The target is a translational machinery protein from Hyphomicrobiales, possibly a single domain of it.

Target sequence: MQTQHAVAWLDHREAKVFFFDREQTEGVRLATALTHHQTHNKAGTIDGKRAQENQAFYNDIVGALQPAKEWLIVGPGSAKEELVKHIRSHHPRLEERIVGVEPADHPTEPQIVAHARKFFRAADRMLP

Starting nanobody, numbered sequentially along the chain: EVQLVESGGGLVQAGGSLRLSCVASGITLSNRVLAWYRQPPGNERDWVATIIEGLTFYADSVKGRFTVSRDNAKNTLYLQMNSLEPEDTATYYCWDIRDHIWGQGTLVTVSS

The predicted pose of the binder on its target:
Amino acid sequence: MQTQHAVAWLDHREAKVFFFDREQTEGVRLATALTHHQTHNKAGTIDGKRAQENQAFYNDIVGALQPAKEWLIVGPGSAKEELVKHIRSHHPRLEERIVGVEPADHPTEPQIVAHARKFFRAADRMLP
Amino acid sequence: EVQLVESGGGLVQAGGSLRLSCVASGITLSNRVLAWYRQPPGNERDWVATIIEGLTFYADSVKGRFTVSRDNAKNTLYLQMNSLEPEDTATYYCWDIRDHIWGQGTLVTVSS
């Protein structure tokens, strides 16, 4: 499959990445390894190990998005902004592929795909 | 120790075929996003192909000519390259983004 567009929905625990062409949608699901770590530490709970594991999770998402030329990133809370910051810092040549960053509470997978298709159709109408 | 080792490169005439292999040790390739990149002489590394679970993706320049696959039992990523063109001349790398692991690369030279 070769694709122009992808959408990633993520929070701090998981991501869902969908790829589309005109007729097909394919998806992959990614998860952080943090579910096996204790997170009850004091003010230093965001330490080097947790930051390294967050980078691995964000790297997985970037790797999954890499085949697509235009990316929509959605999700609740700050994880989407953290992913954008990660891309800017570690994959700066890919930042230009991000064409939208939007809040999305906990949508179903069909809702994510339907929204992304609507988003990309609107963006395409602004081009000749 | 974690290593990715590419092999299968060489000199080939235009129109020919090569199969590249990337053997992993110290990590398991299953359930990872894996990619092939290539670096033409004097240029930056370019994305070639990605495999995610059972899905495969290709750069426009190689679509229909290259096929990426994975053999989890052998912990090996493959790139089958057919109908090679001089523009395919590059050092080819396999890449595991999760752990920031690149192989040493294997040189492919396509002569006219």

All structures here were modeled, and every effect on binding is a prediction drawn from them rather than a measurement.

## Trial 1: Ile52Leu

Ile52Leu, in the binder's CDR2, was predicted to weaken binding, so the starting design remained the reference. Ile52 had rested against target Val28 and Ala64. The variant could not be placed reliably, but since leucine is similarly hydrophobic, side-chain shape may matter here.

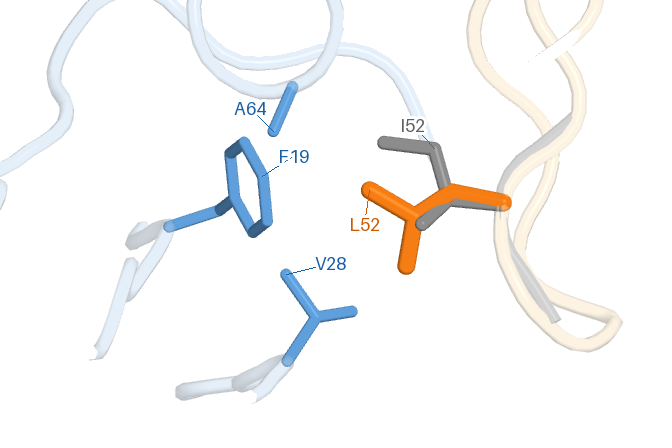
Ile52Leu overlaid on the earlier pose near target Phe19, Val28 and Ala64, with the old side chain gray, the new one orange and target residues blue. The close-ups each come from a single predicted structure, whose polar contacts are dashed; the discussion ignores those that don't recur across predictions.

## Trial 2: Thr50Arg

Thr50Arg, also in CDR2, came out far behind in the prediction and was dropped. Threonine had lain against target Pro67, whereas the arginine variant had no dependable binding mode. A long, charged side chain probably fitted poorly beside that nonpolar ring.

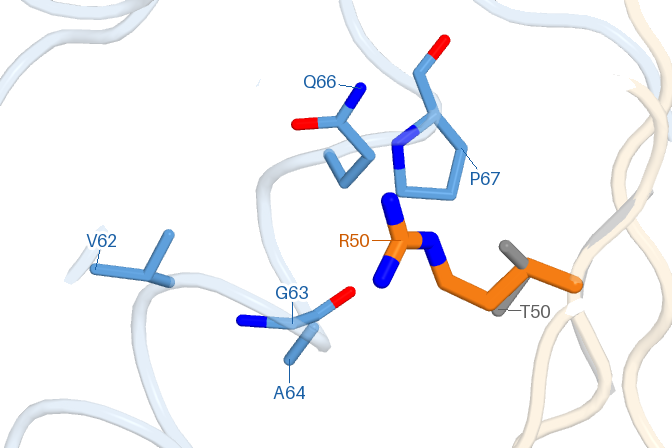
Thr50Arg overlaid on the earlier pose near target Gly63, Gln66 and Pro67.

## Trial 3: His100Asp

His100Asp, in CDR3, was expected to help and became the reference. Histidine had made no consistent target contact, and aspartate only grazed target Asn59. Binder Arg98 gained a backbone hydrogen bond to that asparagine, while binder Trp47 and Phe57 lost packing on target Gln66 and Thr3, respectively. The benefit may have been indirect, through the loop's positioning.

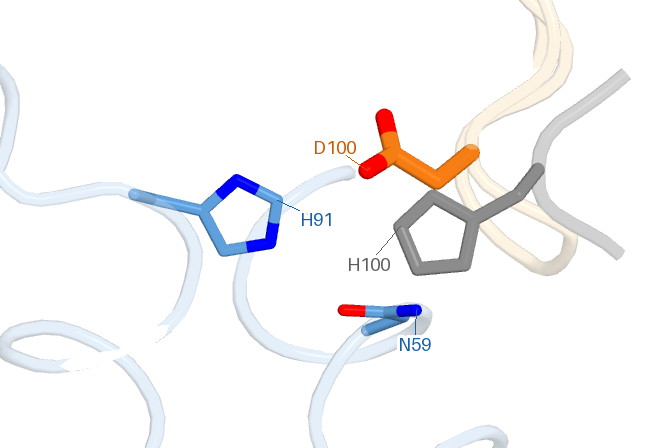
His100Asp with target Asn59 and His91.

## Trial 4: Ala59Met

Ala59Met, in CDR2, left predicted binding about the same and was not kept. Both side chains merely brushed target Gln2, so methionine's extra length apparently found little use. Binder Ile97 picked up contacts with target Val62 and His91, to no clear benefit.

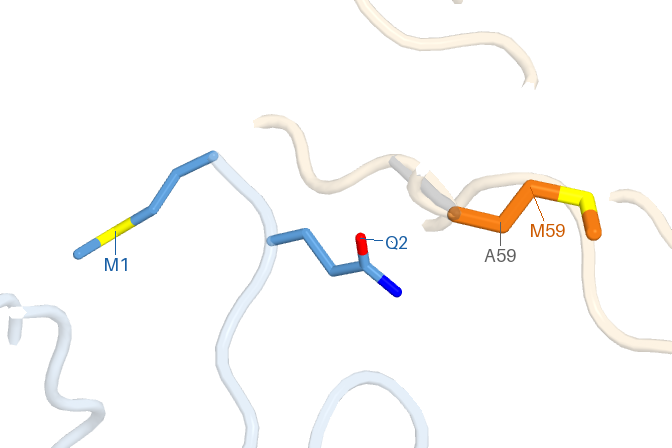
Ala59Met with target Met1 and Gln2.

## Trial 5: Leu55Arg

The CDR2 edit Leu55Arg made little difference in the prediction, and the reference stood. Leucine had packed against target Glu26. Arginine formed a salt bridge with it, hydrogen-bonded to the target's Gly27 backbone and leaned on its Val28. Binder Ile97 reached target Val62, but binder Thr50 lost target Pro67. That loss, or the cost of removing water from charged groups, may have offset the gains.

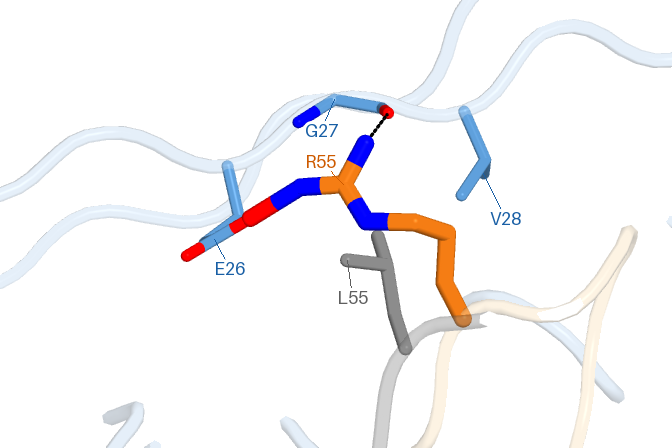
Leu55Arg with target Glu26, Gly27 and Val28.

## Trial 6: Val33Ile

With Val33Ile in CDR1, the binder was predicted to bind better, and the edit was carried forward. Valine had packed on target Gly63, while isoleucine also covered Asp60 and Ala64 of the same helix. Glycine and alanine leave a low patch on a helix surface, which the extra carbon plausibly filled.

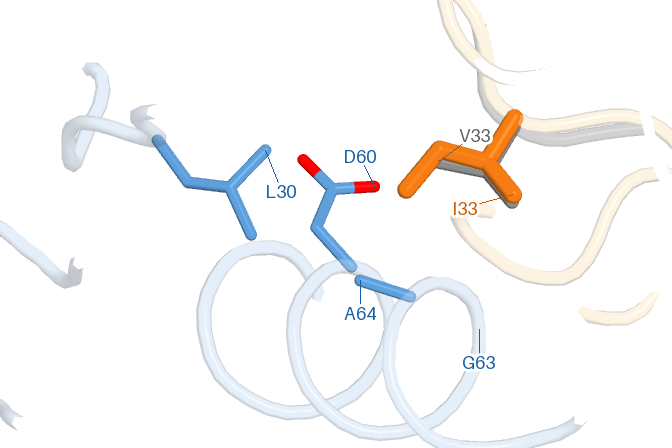
Val33Ile with target Leu30, Asp60, Gly63 and Ala64.

## Trial 7: Arg98Ser

Arg98Ser, in CDR3, was predicted to destabilize the complex greatly and was discarded. Arginine had formed a salt bridge with target Asp60, packed on target Ala56 and made a backbone hydrogen bond to target Asn59. Serine managed only a hydrogen bond to the aspartate, probably lacking both reach and charge. Binder Ile52 also shifted from target Val28 to Ala31, and the binder's own Asp60 stopped packing on target Gln2.

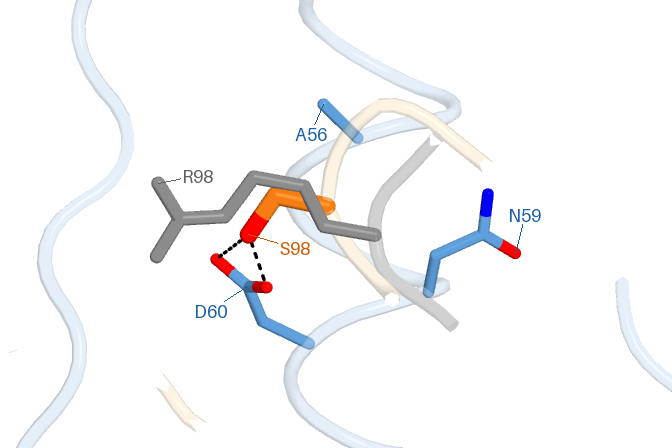
Arg98Ser with target Ala56, Asn59 and Asp60.

## Trial 8: Thr50Pro

Thr50Pro was expected to hurt badly and was not adopted. This CDR2 position touched target Pro67 both before and after, so the contacts did not explain the result. Proline restricts the backbone and lacks an amide hydrogen, which may have strained the binder locally.

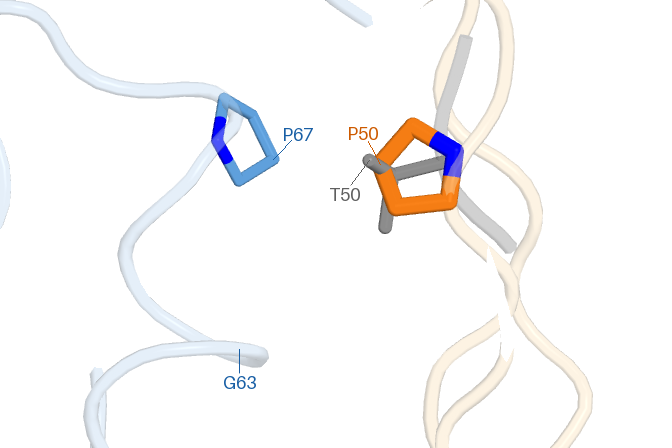
Thr50Pro with target Gly63 and Pro67.

## Trial 9: Arg98Tyr

Arg98Tyr was predicted to bind much worse, leaving the reference unchanged. The model gave no trustworthy placement for this CDR3 variant, but a neutral tyrosine could not have reproduced arginine's salt bridge with target Asp60.

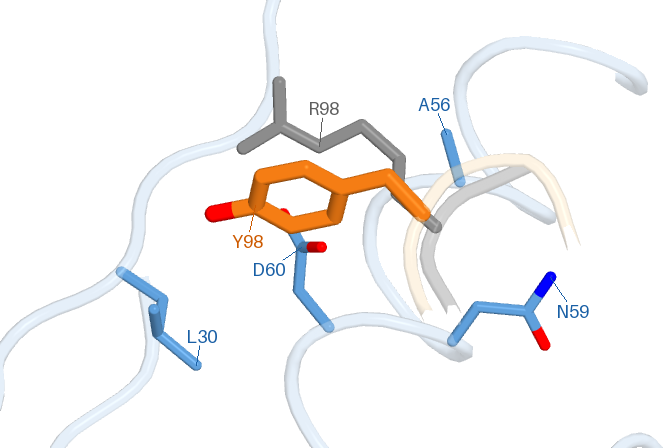
Arg98Tyr overlaid on the earlier pose near target Ala56, Asn59 and Asp60.

## Trial 10: Glu53Gln

Glu53Gln, in CDR2, came out ahead in the prediction and joined the reference. Glutamate had only skimmed target Arg29. Glutamine hydrogen-bonded to that residue's backbone and packed on target Val28. Its neutral amide can donate as well as accept hydrogen bonds, which likely suited this strand better than a carboxylate did.

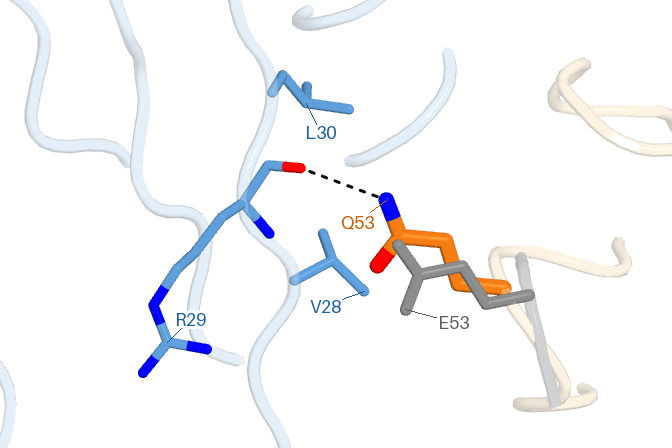
Glu53Gln with target Val28, Arg29 and Leu30.

## Trial 11: Ile52Arg

Ile52Arg was predicted to weaken binding sharply and was set aside. Isoleucine's CDR2 contacts with target Val28 and Ala64 were nonpolar, and the variant's placement was uncertain. Taken with the leucine result, this suggested a spot sensitive to shape and even less tolerant of a long, charged group.

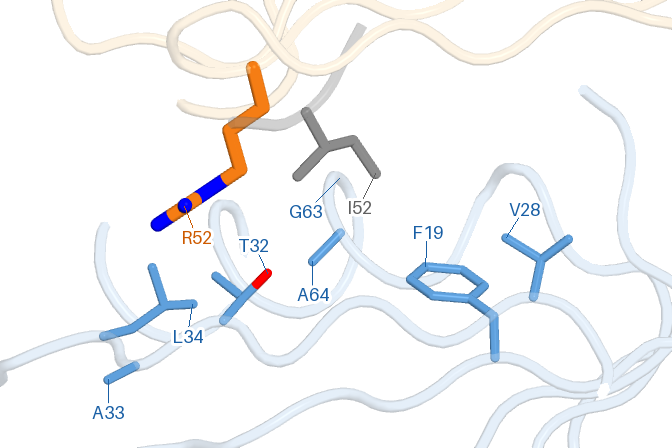
Ile52Arg overlaid on the earlier pose near target Phe19, Val28 and Ala64.

## Trial 12: Ile97Asn

In CDR3, Ile97Asn came out behind in the prediction, and isoleucine stayed. It had packed on target Asn59 and Gly63, with a backbone hydrogen bond to the former. Asparagine kept that bond and the Gly63 contact, and added hydrogen bonds to the target's Asn59 backbone and Asp60. Elsewhere, binder Thr56 and Asp60 lost hydrogen bonds to target Met1 and Gln2, respectively. The new bonds may not have repaid the cost of burying a polar amide.

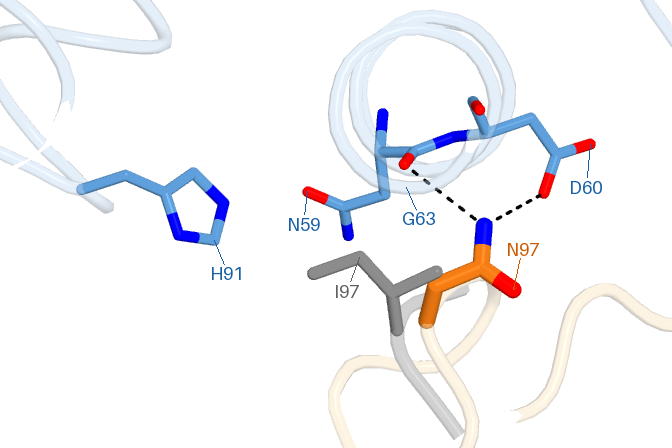
Ile97Asn with target Asn59, Asp60, Gly63 and His91.

## Trial 13: Arg98Tyr

Repeated on the reference now carrying Gln53, Arg98Tyr was again expected to hurt severely and was dropped. Tyrosine packed on target Ala56 and Asp60 as arginine had, but the salt bridge and the backbone bond to target Asn59 were gone. Binder Asp60 also lost its hydrogen bond to target Gln2. Packing alone seemed insufficient at this CDR3 position.

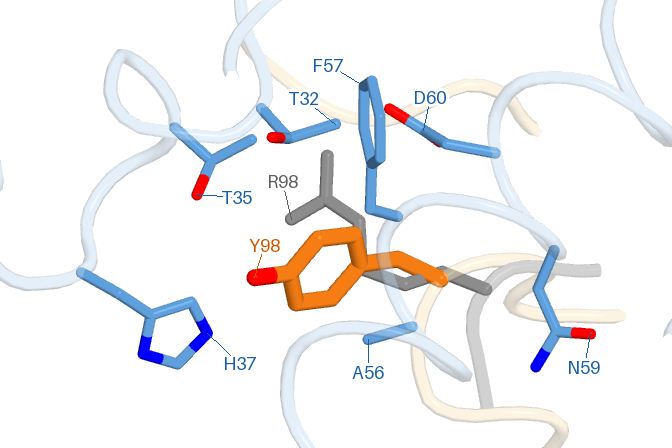
Arg98Tyr with target Ala56, Asn59 and Asp60.

## Trial 14: Tyr58Phe

Tyr58Phe, in CDR2, was roughly neutral in the prediction and was not retained. Tyrosine had lightly touched target Met1 and Gln2, and phenylalanine touched only Met1, just as lightly. The hydroxyl apparently contributed little.

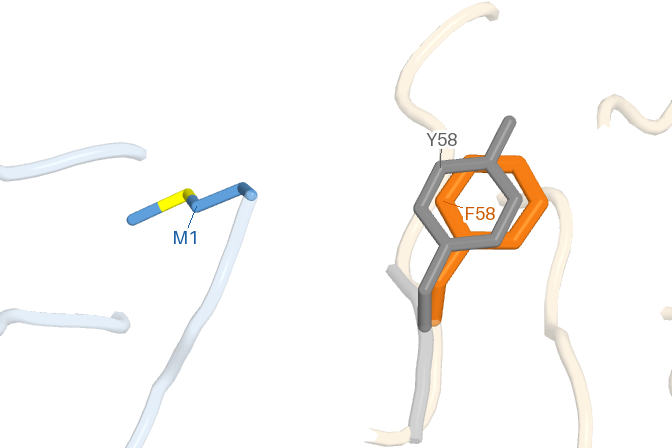
Tyr58Phe with target Met1.

## Trial 15: Ile97Ala

Ile97Ala was predicted to stabilize the complex and became the reference. Alanine gave up isoleucine's backbone bond and packing, only grazing target Asn59 and Gly63, and binder Thr56 lost its backbone bond to target Met1. However, binder Trp95, nearby in CDR3, now packed on target Gly63 and Gln66. A small nonpolar residue may have let the tryptophan settle against the helix without asparagine's polar cost.

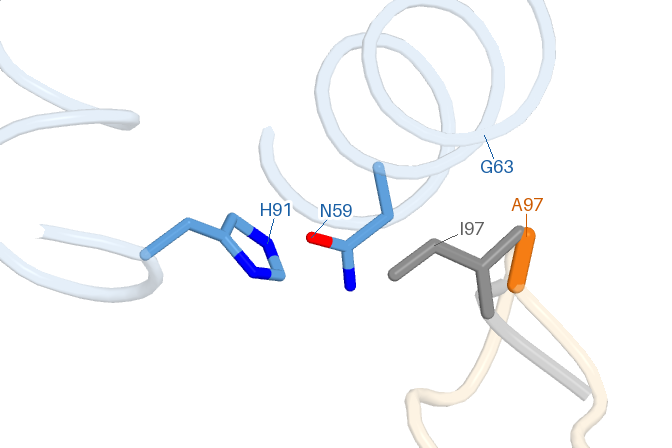
Ile97Ala with target Asn59, Gly63 and His91.

## Trial 16: Arg98Thr

The Arg98Thr variant was predicted to bind worse, so arginine stayed in CDR3. Threonine preserved the backbone bond to target Asn59 and packing on target Asp60, but swapped the salt bridge for a hydrogen bond and no longer reached target Ala56. Binder Gln53 and Phe57 also lost packing on target Val28 and Met1, respectively. The preserved contacts may explain why the setback was milder than with serine or tyrosine.

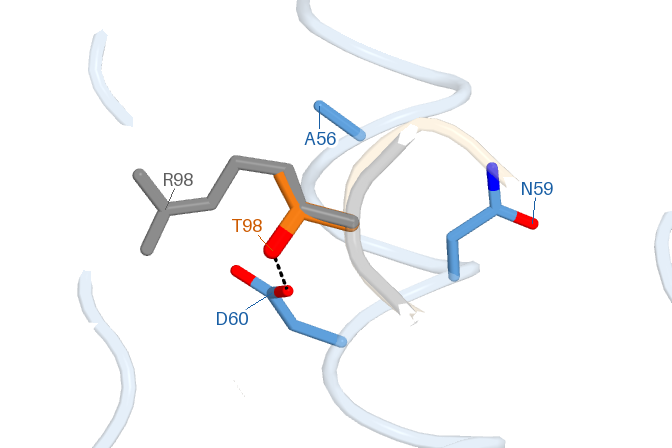
Arg98Thr with target Ala56, Asn59 and Asp60.

## Trial 17: Arg98Met

Arg98Met was predicted to destabilize the complex substantially and was discarded. Its binding mode was too uncertain to yield contacts. Methionine is long and flexible like arginine but uncharged, which again pointed to the importance of CDR3's salt bridge with target Asp60.

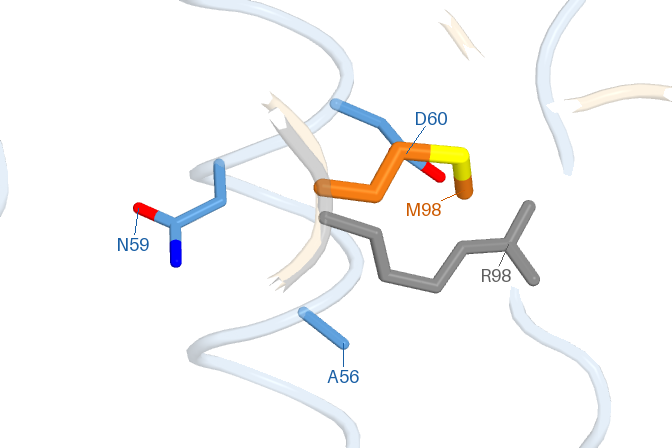
Arg98Met overlaid on the earlier pose near target Ala56, Asn59 and Asp60.

## Trial 18: Ile33Tyr

Ile33Tyr, in CDR1, was expected to hurt and was not kept. Tyrosine still touched target Asp60 and reached target Leu30, but abandoned isoleucine's contacts with Gly63 and Ala64. Binder Thr50 also came away from target Pro67. The ring was probably too large for the patch that isoleucine fitted.

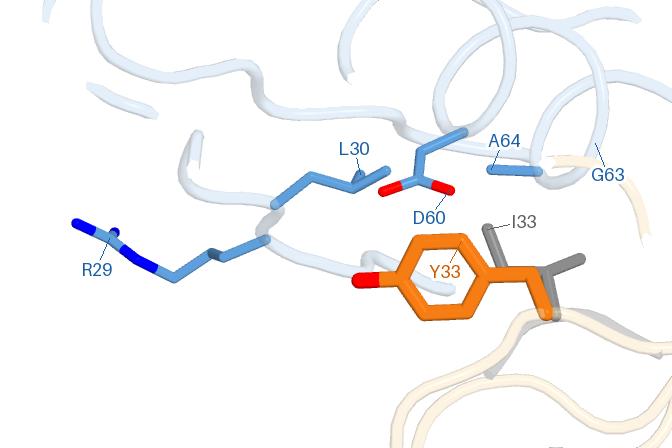
Ile33Tyr with target Leu30, Asp60, Gly63 and Ala64.

## Final design

The best design combined Val33Ile, Glu53Gln, Ile97Ala and His100Asp. It came out far ahead of the start in the prediction, with a confidently modeled interface.

Final sequence: EVQLVESGGGLVQAGGSLRLSCVASGITLSNRILAWYRQPPGNERDWVATIIQGLTFYADSVKGRFTVSRDNAKNTLYLQMNSLEPEDTATYYCWDARDDIWGQGTLVTVSS

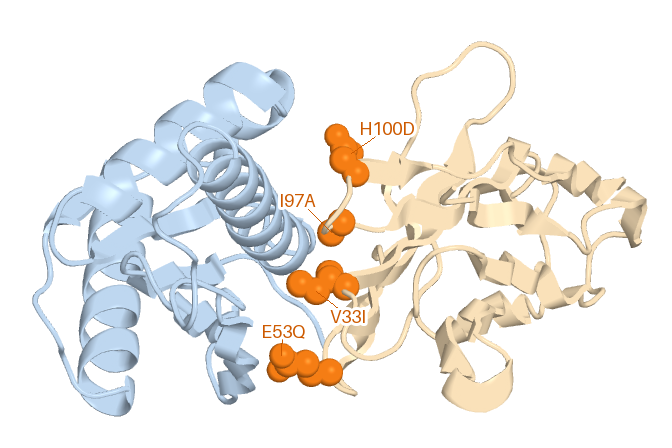
The final complex, with the target pale blue, the binder pale orange and side chains that differ from the start as orange spheres.

## What the target wants

Along the target's helix, the predictions favored arginine at binder position 98, paired with target Asp60, and a medium-sized aliphatic residue at 33, over target Gly63 and Ala64. They preferred alanine at 97, with Trp95 lying on the helix, and aspartate over histidine at 100.

By the target's Val28 strand, they favored isoleucine at binder position 52 and a neutral amide at 53. Binder Thr50 sat against target Pro67, as did binder Trp47 and Phe57. Those two aromatics were never edited, nor were framework Tyr37 and Glu44, which paired with target Gln66 and Arg93, respectively.

The predictions argued against removing the binder's charge at 98, or placing arginine or proline at 50, leucine or arginine at 52, tyrosine at 33 or asparagine at 97. The edits at 55, 58 and 59 changed little, and added polar contacts did not reliably improve predicted binding.